# Editing a minibinder against a Myxococcia DUF885 protein

The target was a DUF885 domain-containing protein from Myxococcia, possibly just one domain of it.

Target sequence: MMHLLPQPGEPLRDYRDRILPLAQTAIAPQRARVARMRDDFAALDAHQRAALDGAVQDAARAIQDRVTNGLLSGELRPATFKPMTGVAVARDVLDIVDRGNTRFLSSLTPDQRTRLASHRFDFADYLVFSARWEDALGVRDSAAPR

Starting binder: MLTPKEELEEKLEDLKNFKKFLIREFIENKDKDEEISFEELKEEFKKLFVQLYKKDPEIQKAVSLEEALKKFEEKMKEVKKFTEEALKKA

Predicted starting complex, target first:
């Protein structure tokens, strides 16, 4: 039987390395869907693809930094958690996502923007399934934001 | 493919579940005399909802802000019963 929870004494890196492939397999259909959406709708050139990828990774990093800062400051720890803080984090995440979306859309032609809008492209949905979230835990344990 | 009105209903359902999650996490982890202003929390959720609404021109074309806020208020009533039940078990 496969253990999905961390075992007592298991280093976080080892837990991440055994769980990450399972999580990636579970989300792979959604990643394929958003990639086809990008390719089918936008007809992005290489520069515009780089802009999308950069906006995605910068937004993902900003979200990870926001959550890590909340954990290190104590505001997101279970013992001191308050629902108002959860809403504040959600609003900050929406602002980060909006900035990424704006950055990406600014690289497009008006025709491309119209096509994305008519197909209801959602930058947040694309971000969730296309970003490389898997690096967050191992990188943050000793290099916490100052 | 969801219509804009269906997308709005999906966002409202997500906000309801998010509010339930935050309230449950607070109640289950509070030790003693910690309290929360549910009215302040509701106002912050209203701001969050308005932020979501303003980002979607297709929803704005299909549903006025006034109409959207009425739907928000109705959806948040479902959280009230959940909150009362969770507090009794704490």
């Amino acid at each position: 039987m496969m253990h999905l929870l961390p075992q007592p004494g298991e280093p976080l890196r080892d837990y991440r390395d055994r769980i990450l492939p399972l999580a990636q397999t579970a989300i792979a259909p959604q990643r394929a869907r958003v990639a086809r959406m990008r390719d089918d709708f936008a007809a992005l050139d290489a520069h515009q693809r780089a802009a999308l990828d950069g906006a995605v990774q910068d937004a993902a990093r900003a979200i990870q930094d926001r959550v890590t800062n909340g954990l290190l400051s104590g505001e997101l720890r279970p013992a001191t958690f308050k629902p108002m803080t959860g809403v504040a984090v959600a609003r900050d995440v929406l602002d980060i996502v909006d900035r990424g979306n704006t950055r990406f859309l600014s690289s497009l032609t008006p025709d491309q923007r119209t096509r994305l809008a008519s197909h209801r492209f959602d930058f947040a949905d694309y971000l969730v399934f296309s970003a490389r979230w898997e690096d967050a835990l191992g990188v943050r344990d000793s290099a916490a934001p100052r | 493919m969801l219509t804009p009105k269906e997308e709005l209903e999906e966002k409202l359902e997500d906000l309801k579940n998010f509010k339930k999650f935050l309230i449950r996490e607070f109640i289950e982890n509070k030790d003693k005399d910690e309290e929360i202003s549910f009215e302040e929390l509701k106002e912050e959720f209203k701001k969050l909802f308005v932020q979501l609404y303003k980002k979607d021109p297709e929803i704005q074309k299909a549903v006025s802000l006034e109409e959207a806020l009425k739907k928000f208020e109705e959806k948040m009533k479902e959280v009230k019963k959940f909150t009362e039940e969770a507090l009794k078990k704490a």

All structures and binding outcomes here were computed, and none came from an experiment.

## Round 1: Phe26 to Trp

Phe26, in the binder's first helix, rested against the target's Pro83. With Trp there, predicted recognition of the target improved over the starting design, and this variant became the parent. Trp26 kept the same partner, so the likely gain was a broader aromatic face over the proline ring.

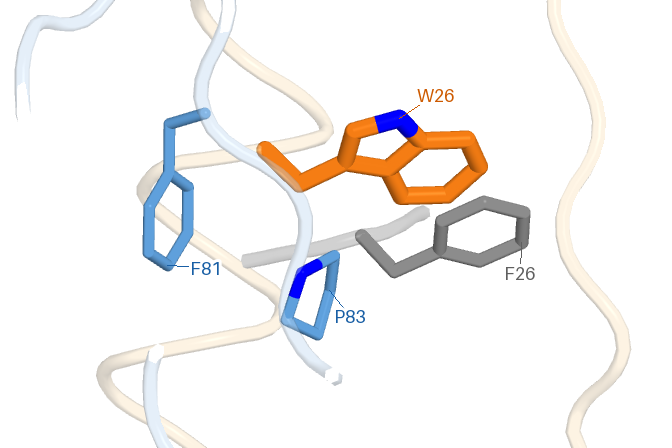
Phe26 to Trp beside Phe81 and Pro83, with the old side chain gray, the new one orange and target residues blue. Only one of the repeated predictions is pictured each time, with dashes for its possible hydrogen bonds; the description keeps to bonds found in a majority of the models.

## Round 2: Leu22 to Ile, Asn29 to Ser, Leu52 to Asn, Lys55 to His

In the first helix, Leu22 lay against the target's Phe81, Pro83 and Gly86, and Asn29 against Pro78. In the second, Leu52 met the target's Leu94, while Lys55 hydrogen-bonded to that residue's backbone and touched Asp98.

The predicted effect on binding was strongly negative, and the parent stayed. No reliable complex emerged. Disturbing nonpolar contacts on both helices may have been too much, but no single edit could be blamed.

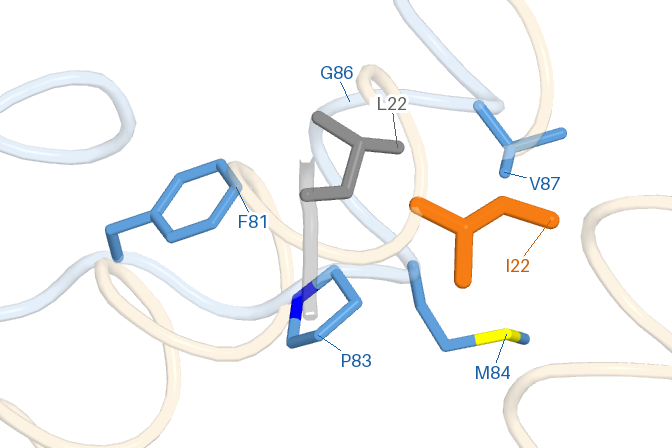
Leu22 to Ile, overlaid on the parent's pose, near target Phe81, Pro83 and Gly86.

## Round 3: Leu22 to Ala, Ile36 to Tyr, Glu40 to Asp, Leu41 to Val

Like Leu22, the binder's loop residue Ile36 touched the target's Pro83. In the second helix, Glu40 grazed the target's Met84, and Leu41 covered Pro83 and Met84.

Modelled binding under these edits was severely impaired, and they were dropped. The binder's position became uncertain, perhaps because so much of the packing around Pro83 changed at once.

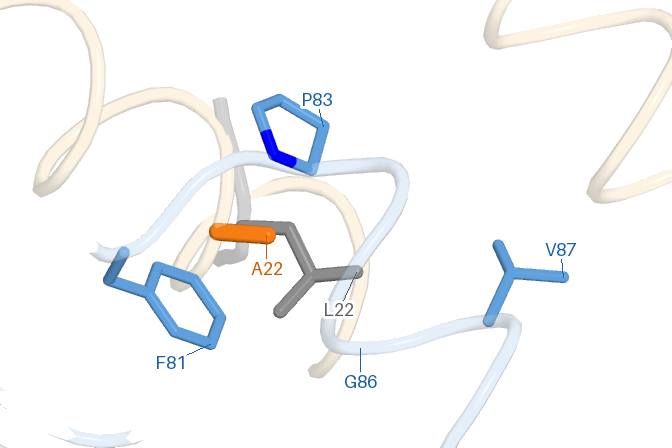
Leu22 to Ala with target Phe81, Pro83, Gly86 and Val87.

## Round 4: Glu7 to Met, Asn29 to Met, Leu48 to Met, Lys55 to Ser

The binder's Glu7, in the first helix, formed a salt bridge with the target's Arg120. Leu48, in the second, lay across the target's Ala90, Arg91 and Leu94. Asn29 and Lys55 still met Pro78, Leu94 and Asp98 as before.

As for binding, the variant was predicted to be impaired, and it was set aside. Met7 touched Arg120 without pairing charges, Met29 only brushed Phe81 and Pro83, Met48 lost Ala90, and Ser55 hardly reached Asp98. Elsewhere, the binder's Gln51 gained a hydrogen bond to the Leu94 backbone, but its Leu41 and Leu52 lost packing and its Asp56 approached the target's like-charged Asp122. Several losses probably added up.

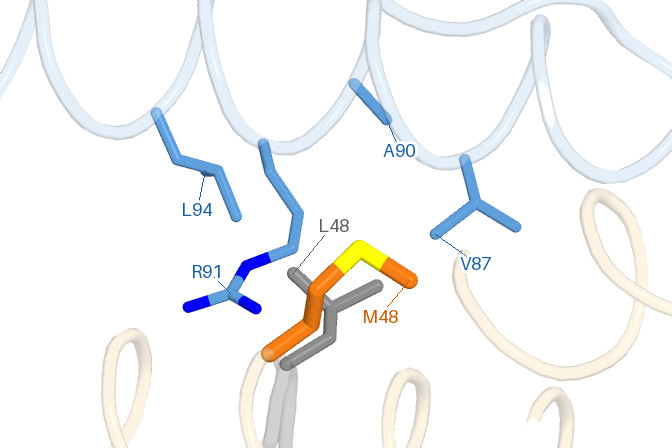
Leu48 to Met among target Val87, Ala90, Arg91 and Leu94.

## Round 5: Leu22 to Val

Here Leu22, the binder's contact with the target's Phe81, Pro83 and Gly86, changed alone. The edit was computed to be highly unfavorable for binding and was not kept. No dependable pose remained. Valine is shorter and branches near the backbone, so leucine's reach and shape probably mattered, which would also fit the earlier Ile and Ala variants.

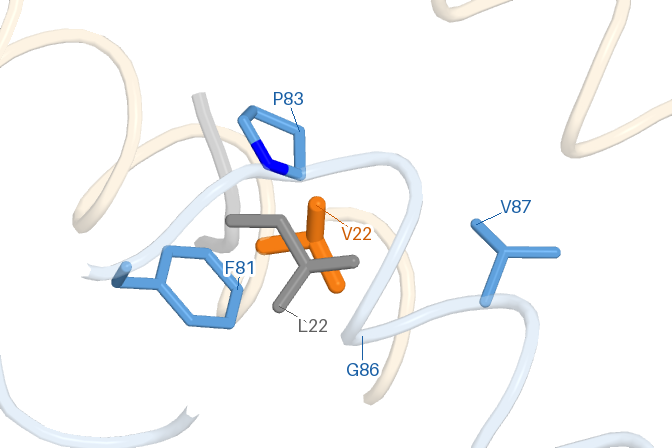
Leu22 to Val facing target Phe81, Pro83, Gly86 and Val87.

## Round 6: Leu41 to Gln

The binder's Leu41 sat against the target's Pro83 and Met84. In the Gln variant, predicted recognition was far poorer than in the parent, which was retained. The complex could not be placed with confidence, plausibly because an amide gives up water at this nonpolar patch and gets little in return.

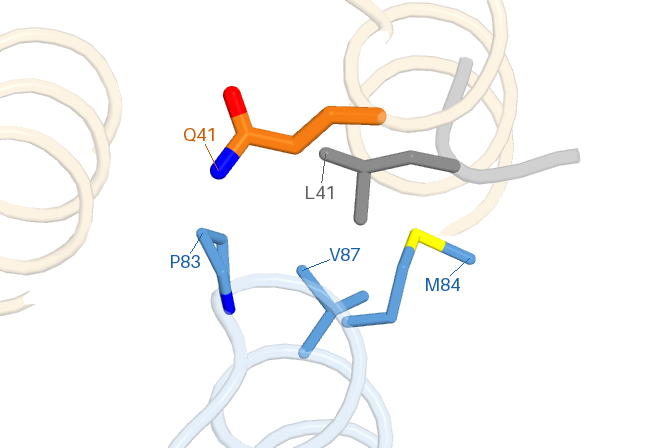
Leu41 to Gln near target Pro83, Met84 and Val87.

## Round 7: Glu7 to Lys

This edit reversed the charge of the binder's Glu7, the salt-bridge partner of the target's Arg120. Its computed effect on binding was negative, so Glu stayed. Lys7 made no lasting contact with the target. Both Lys and the earlier Met removed the ion pair, suggesting that an acid was useful here.

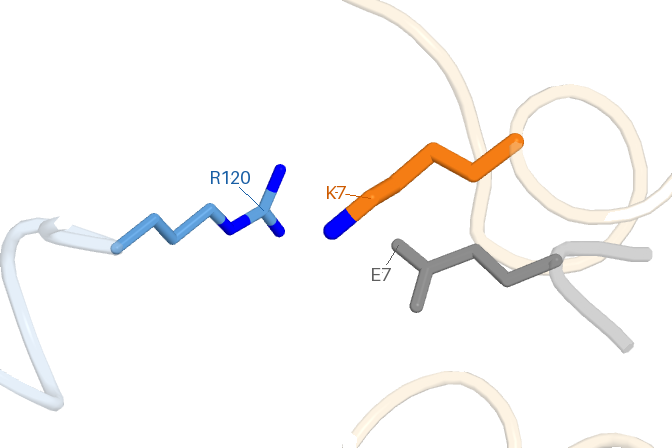
Glu7 to Lys beside target Arg120.

## Round 8: Glu34 to Asp

Glu34, in the loop after the binder's first helix, paired with the target's Lys82. Predicted binding with Asp was essentially preserved, and the parent was left as it was. Asp34 made the same salt bridge, so the loop apparently accommodated either length of acid.

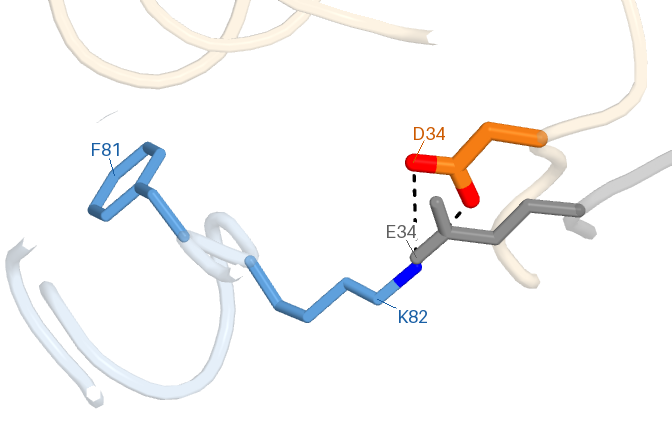
Glu34 to Asp with target Phe81 and Lys82.

## Round 9: Glu25 to Lys

Glu25, in the binder's first helix, leaned on the target's Phe81. The Lys variant was impaired in modelled binding and went no further. Lys25 still touched Phe81, so the contacts did not explain the decline.

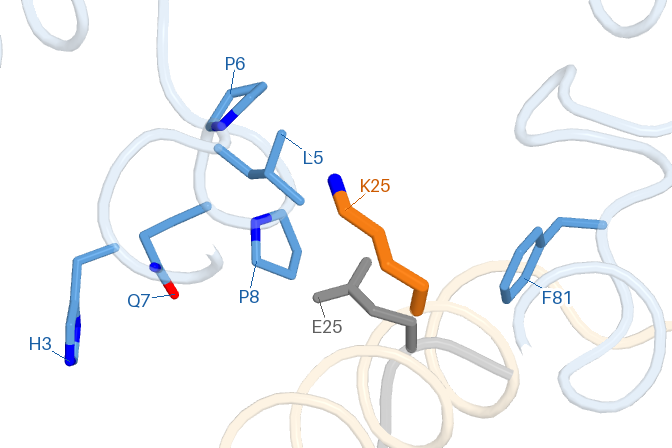
Glu25 to Lys near target His3, Leu5 and Phe81.

## Round 10: Gln51 to Arg

Gln51, in the binder's second helix, hydrogen-bonded to the target's Arg91 and Asp95 and touched Leu94. The edit was predicted to favor binding, and the variant became the new parent.

Arg51 formed salt bridges with Asp95 and Asp98 and hydrogen-bonded to the Leu94 backbone, while still lying against that residue. A long, positive side chain probably suited these neighboring acids better than a neutral amide. The binder's Lys47 also ceased to sit close to the target's Arg91, possibly easing repulsion.

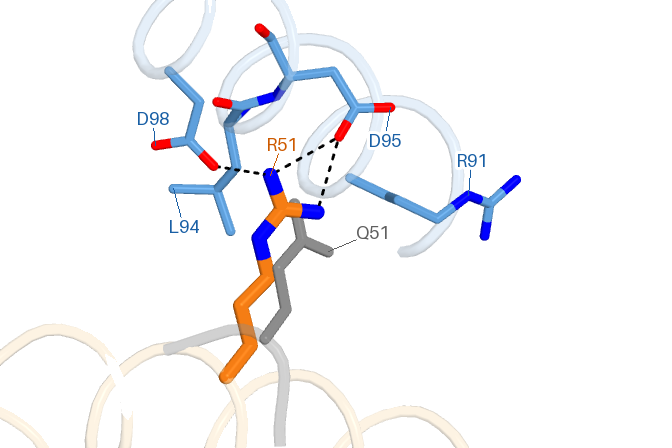
Gln51 to Arg among target Arg91, Leu94, Asp95 and Asp98.

## Round 11: Phe18 to Tyr, Phe21 to Met, Asn29 to His, Glu58 to Gln

In the binder's first helix, Phe18 touched the target's Ala90, Phe21 had no stable target partner, and Asn29 met Pro78. Glu58, in the third helix, rested on the target's Arg120.

Predicted recognition improved over the parent, and all four edits were carried forward. Tyr18 kept Ala90 and reached Gly86, hydrogen-bonding to its backbone, presumably through the added hydroxyl. Met21 found the target's Leu4, and His29 stayed on Pro78. Gln58 hydrogen-bonded to Arg120 and the target's Ala117 backbone. Any of these could have helped, since none was tested alone.

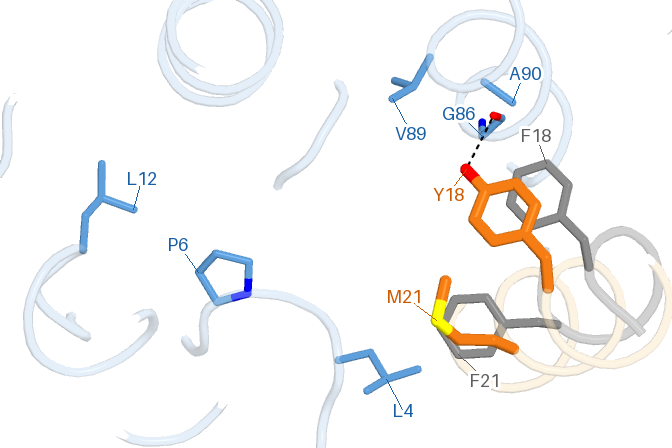
Phe18 to Tyr and Phe21 to Met near target Leu4, Gly86 and Ala90.

## Round 12: Glu44 to Ala

Glu44, in the binder's second helix, lay along the target's Met84 and Val87. The modelled effect of Ala on binding was sharply negative, and the edit was discarded. No trustworthy pose was found. Alanine probably lacked the length to cover those residues, and it could not pair with the target's Arg91, as Glu44 had in the starting design.

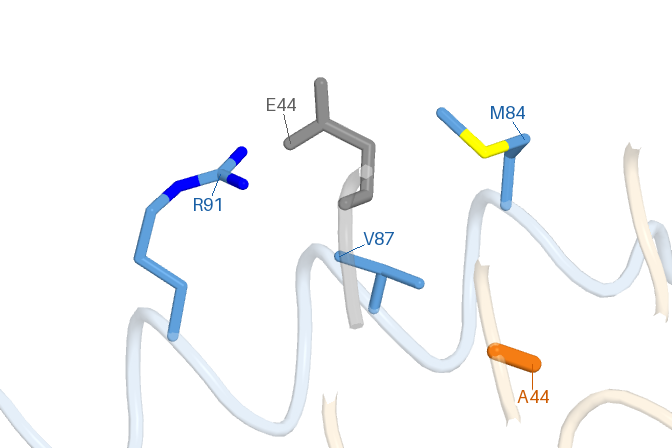
Glu44 to Ala, overlaid on the parent's pose, with target Met84, Val87 and Arg91.

## Round 13: Met21 to Leu, Glu25 to Arg, Ile36 to Leu, Asp56 to Glu

The binder's Met21 touched the target's Leu4, Glu25 met Leu5 and Phe81, and Ile36 met Pro83. Asp56, in the loop before the binder's third helix, formed a salt bridge with Arg120.

Computed binding under these edits was greatly impaired, leaving the parent in place. Without a credible pose the cause was unclear, although Arg25 repeated the charge reversal that had been unfavorable with Lys.

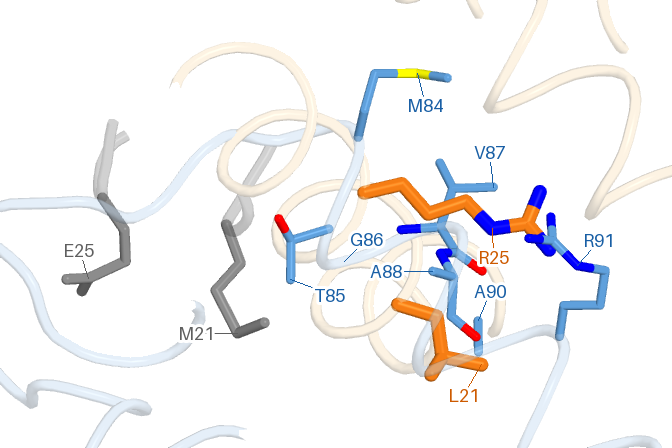
Glu25 to Arg and Met21 to Leu, overlaid on the parent's pose, with target Met84, Gly86, Val87 and Ala90.

## Round 14: Trp26 to Leu

By now the binder's Trp26 touched the target's Phe81 as well as Pro83. The Leu variant was heavily impaired in predicted binding, so Trp remained.

Leu26 kept only Pro83. The binder's Leu22 also lost Pro83, Leu41 lost Met84, and Arg51 lost its hydrogen bond to Leu94. Together with the gain from Phe to Trp, this suggested that a large aromatic ring helped seat the whole interface.

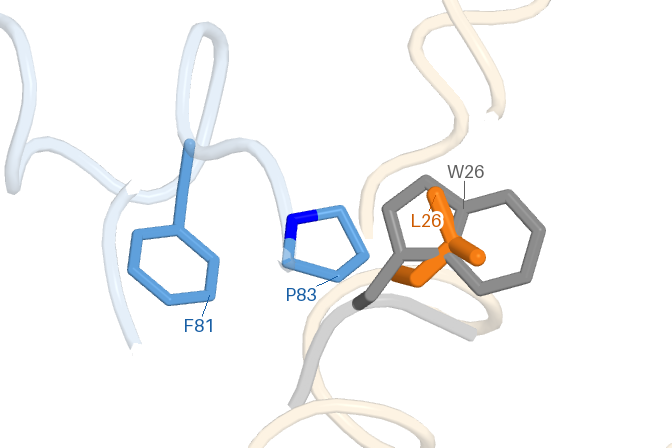
Trp26 to Leu against target Phe81 and Pro83.

## Round 15: Ile59 to Glu

Ile59, in the binder's third helix, made only glancing contact with the target's Arg120. The edit was modelled as very unfavorable for binding and was not adopted. The pose became unreliable, which so slight a contact could not explain. Ile59 may instead have supported the binder's own core, where a charge would be costly.

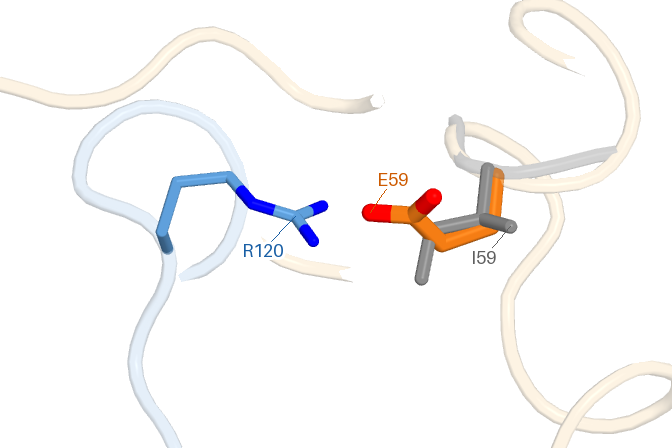
Ile59 to Glu, overlaid on the parent's pose, near target Arg120.

## Round 16: Glu28 to Asp

Glu28, in the binder's first helix, skimmed the target's Met1 and His3. With Asp, predicted recognition was about equal to the parent's, and the edit was not carried forward. Asp28 settled against Met1, and the binder's Glu44 regained its salt bridge with the target's Arg91, to no clear benefit. Position 28 was probably peripheral.

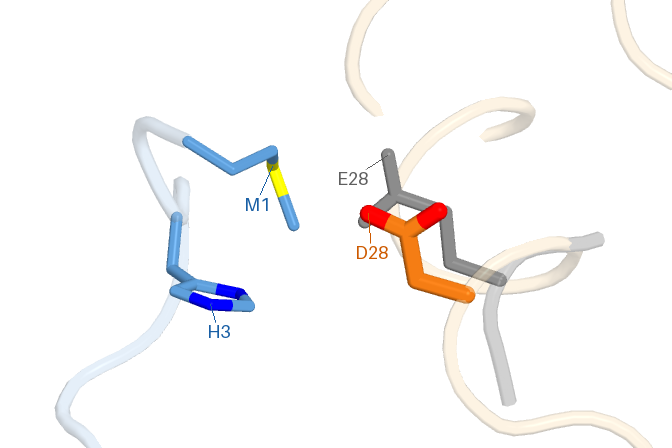
Glu28 to Asp beside target Met1 and His3.

## Round 17: Leu48 to Asn

In this parent, the binder's Leu48 rested against the target's Arg91. The predicted effect of Asn on binding was strongly negative, and Leu stayed. No convincing complex formed. A short amide was probably a poor substitute for leucine against the hydrocarbon stem of the arginine.

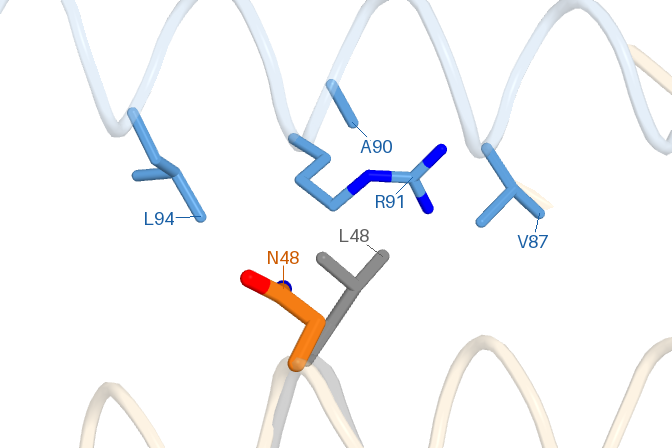
Leu48 to Asn, overlaid on the parent's pose, among target Val87, Ala90, Arg91 and Leu94.

## The final design

The best design was the parent from round 11, carrying Tyr18, Met21, Trp26, His29, Arg51 and Gln58. It was predicted to bind far better than the start, with a confidently modelled interface.

Final binder: MLTPKEELEEKLEDLKNYKKMLIREWIEHKDKDEEISFEELKEEFKKLFVRLYKKDPQIQKAVSLEEALKKFEEKMKEVKKFTEEALKKA

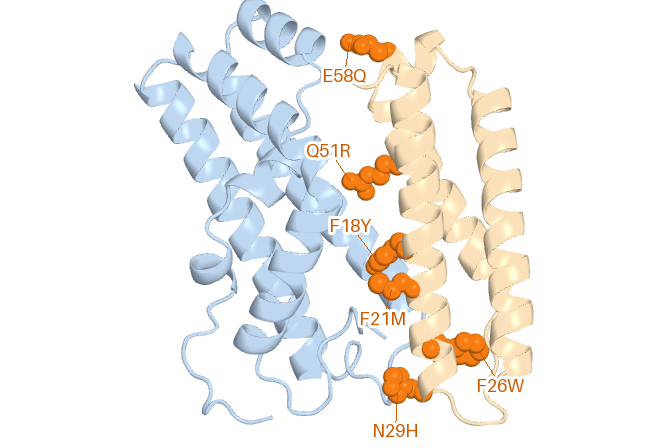
The final complex, with the target pale blue, the binder pale orange and the side chains changed from the start as orange spheres.

## What this target wanted from a binder

The predictions favored close nonpolar packing over the target's Phe81, Pro83, Met84 and Val87. On the binder, that meant a large aromatic at 26, leucines at 22 and 41, and the long side chain of Glu44, with Leu48 continuing the surface onto the target's Arg91.

Around that patch, they favored complementary charges: binder Arg51 against target Asp95 and Asp98, and an acid at binder position 7 against target Arg120. Either acid served at binder positions 28 and 34. Tyr18, Met21, His29 and Gln58 were supported only as a group, which added packing and hydrogen bonds to the target's backbone.

The changes to avoid, by these predictions, were smaller side chains at binder positions 22, 26 and 44, polar amides at 41 and 48, positive charges at 7 and 25, and an acid in place of Ile59.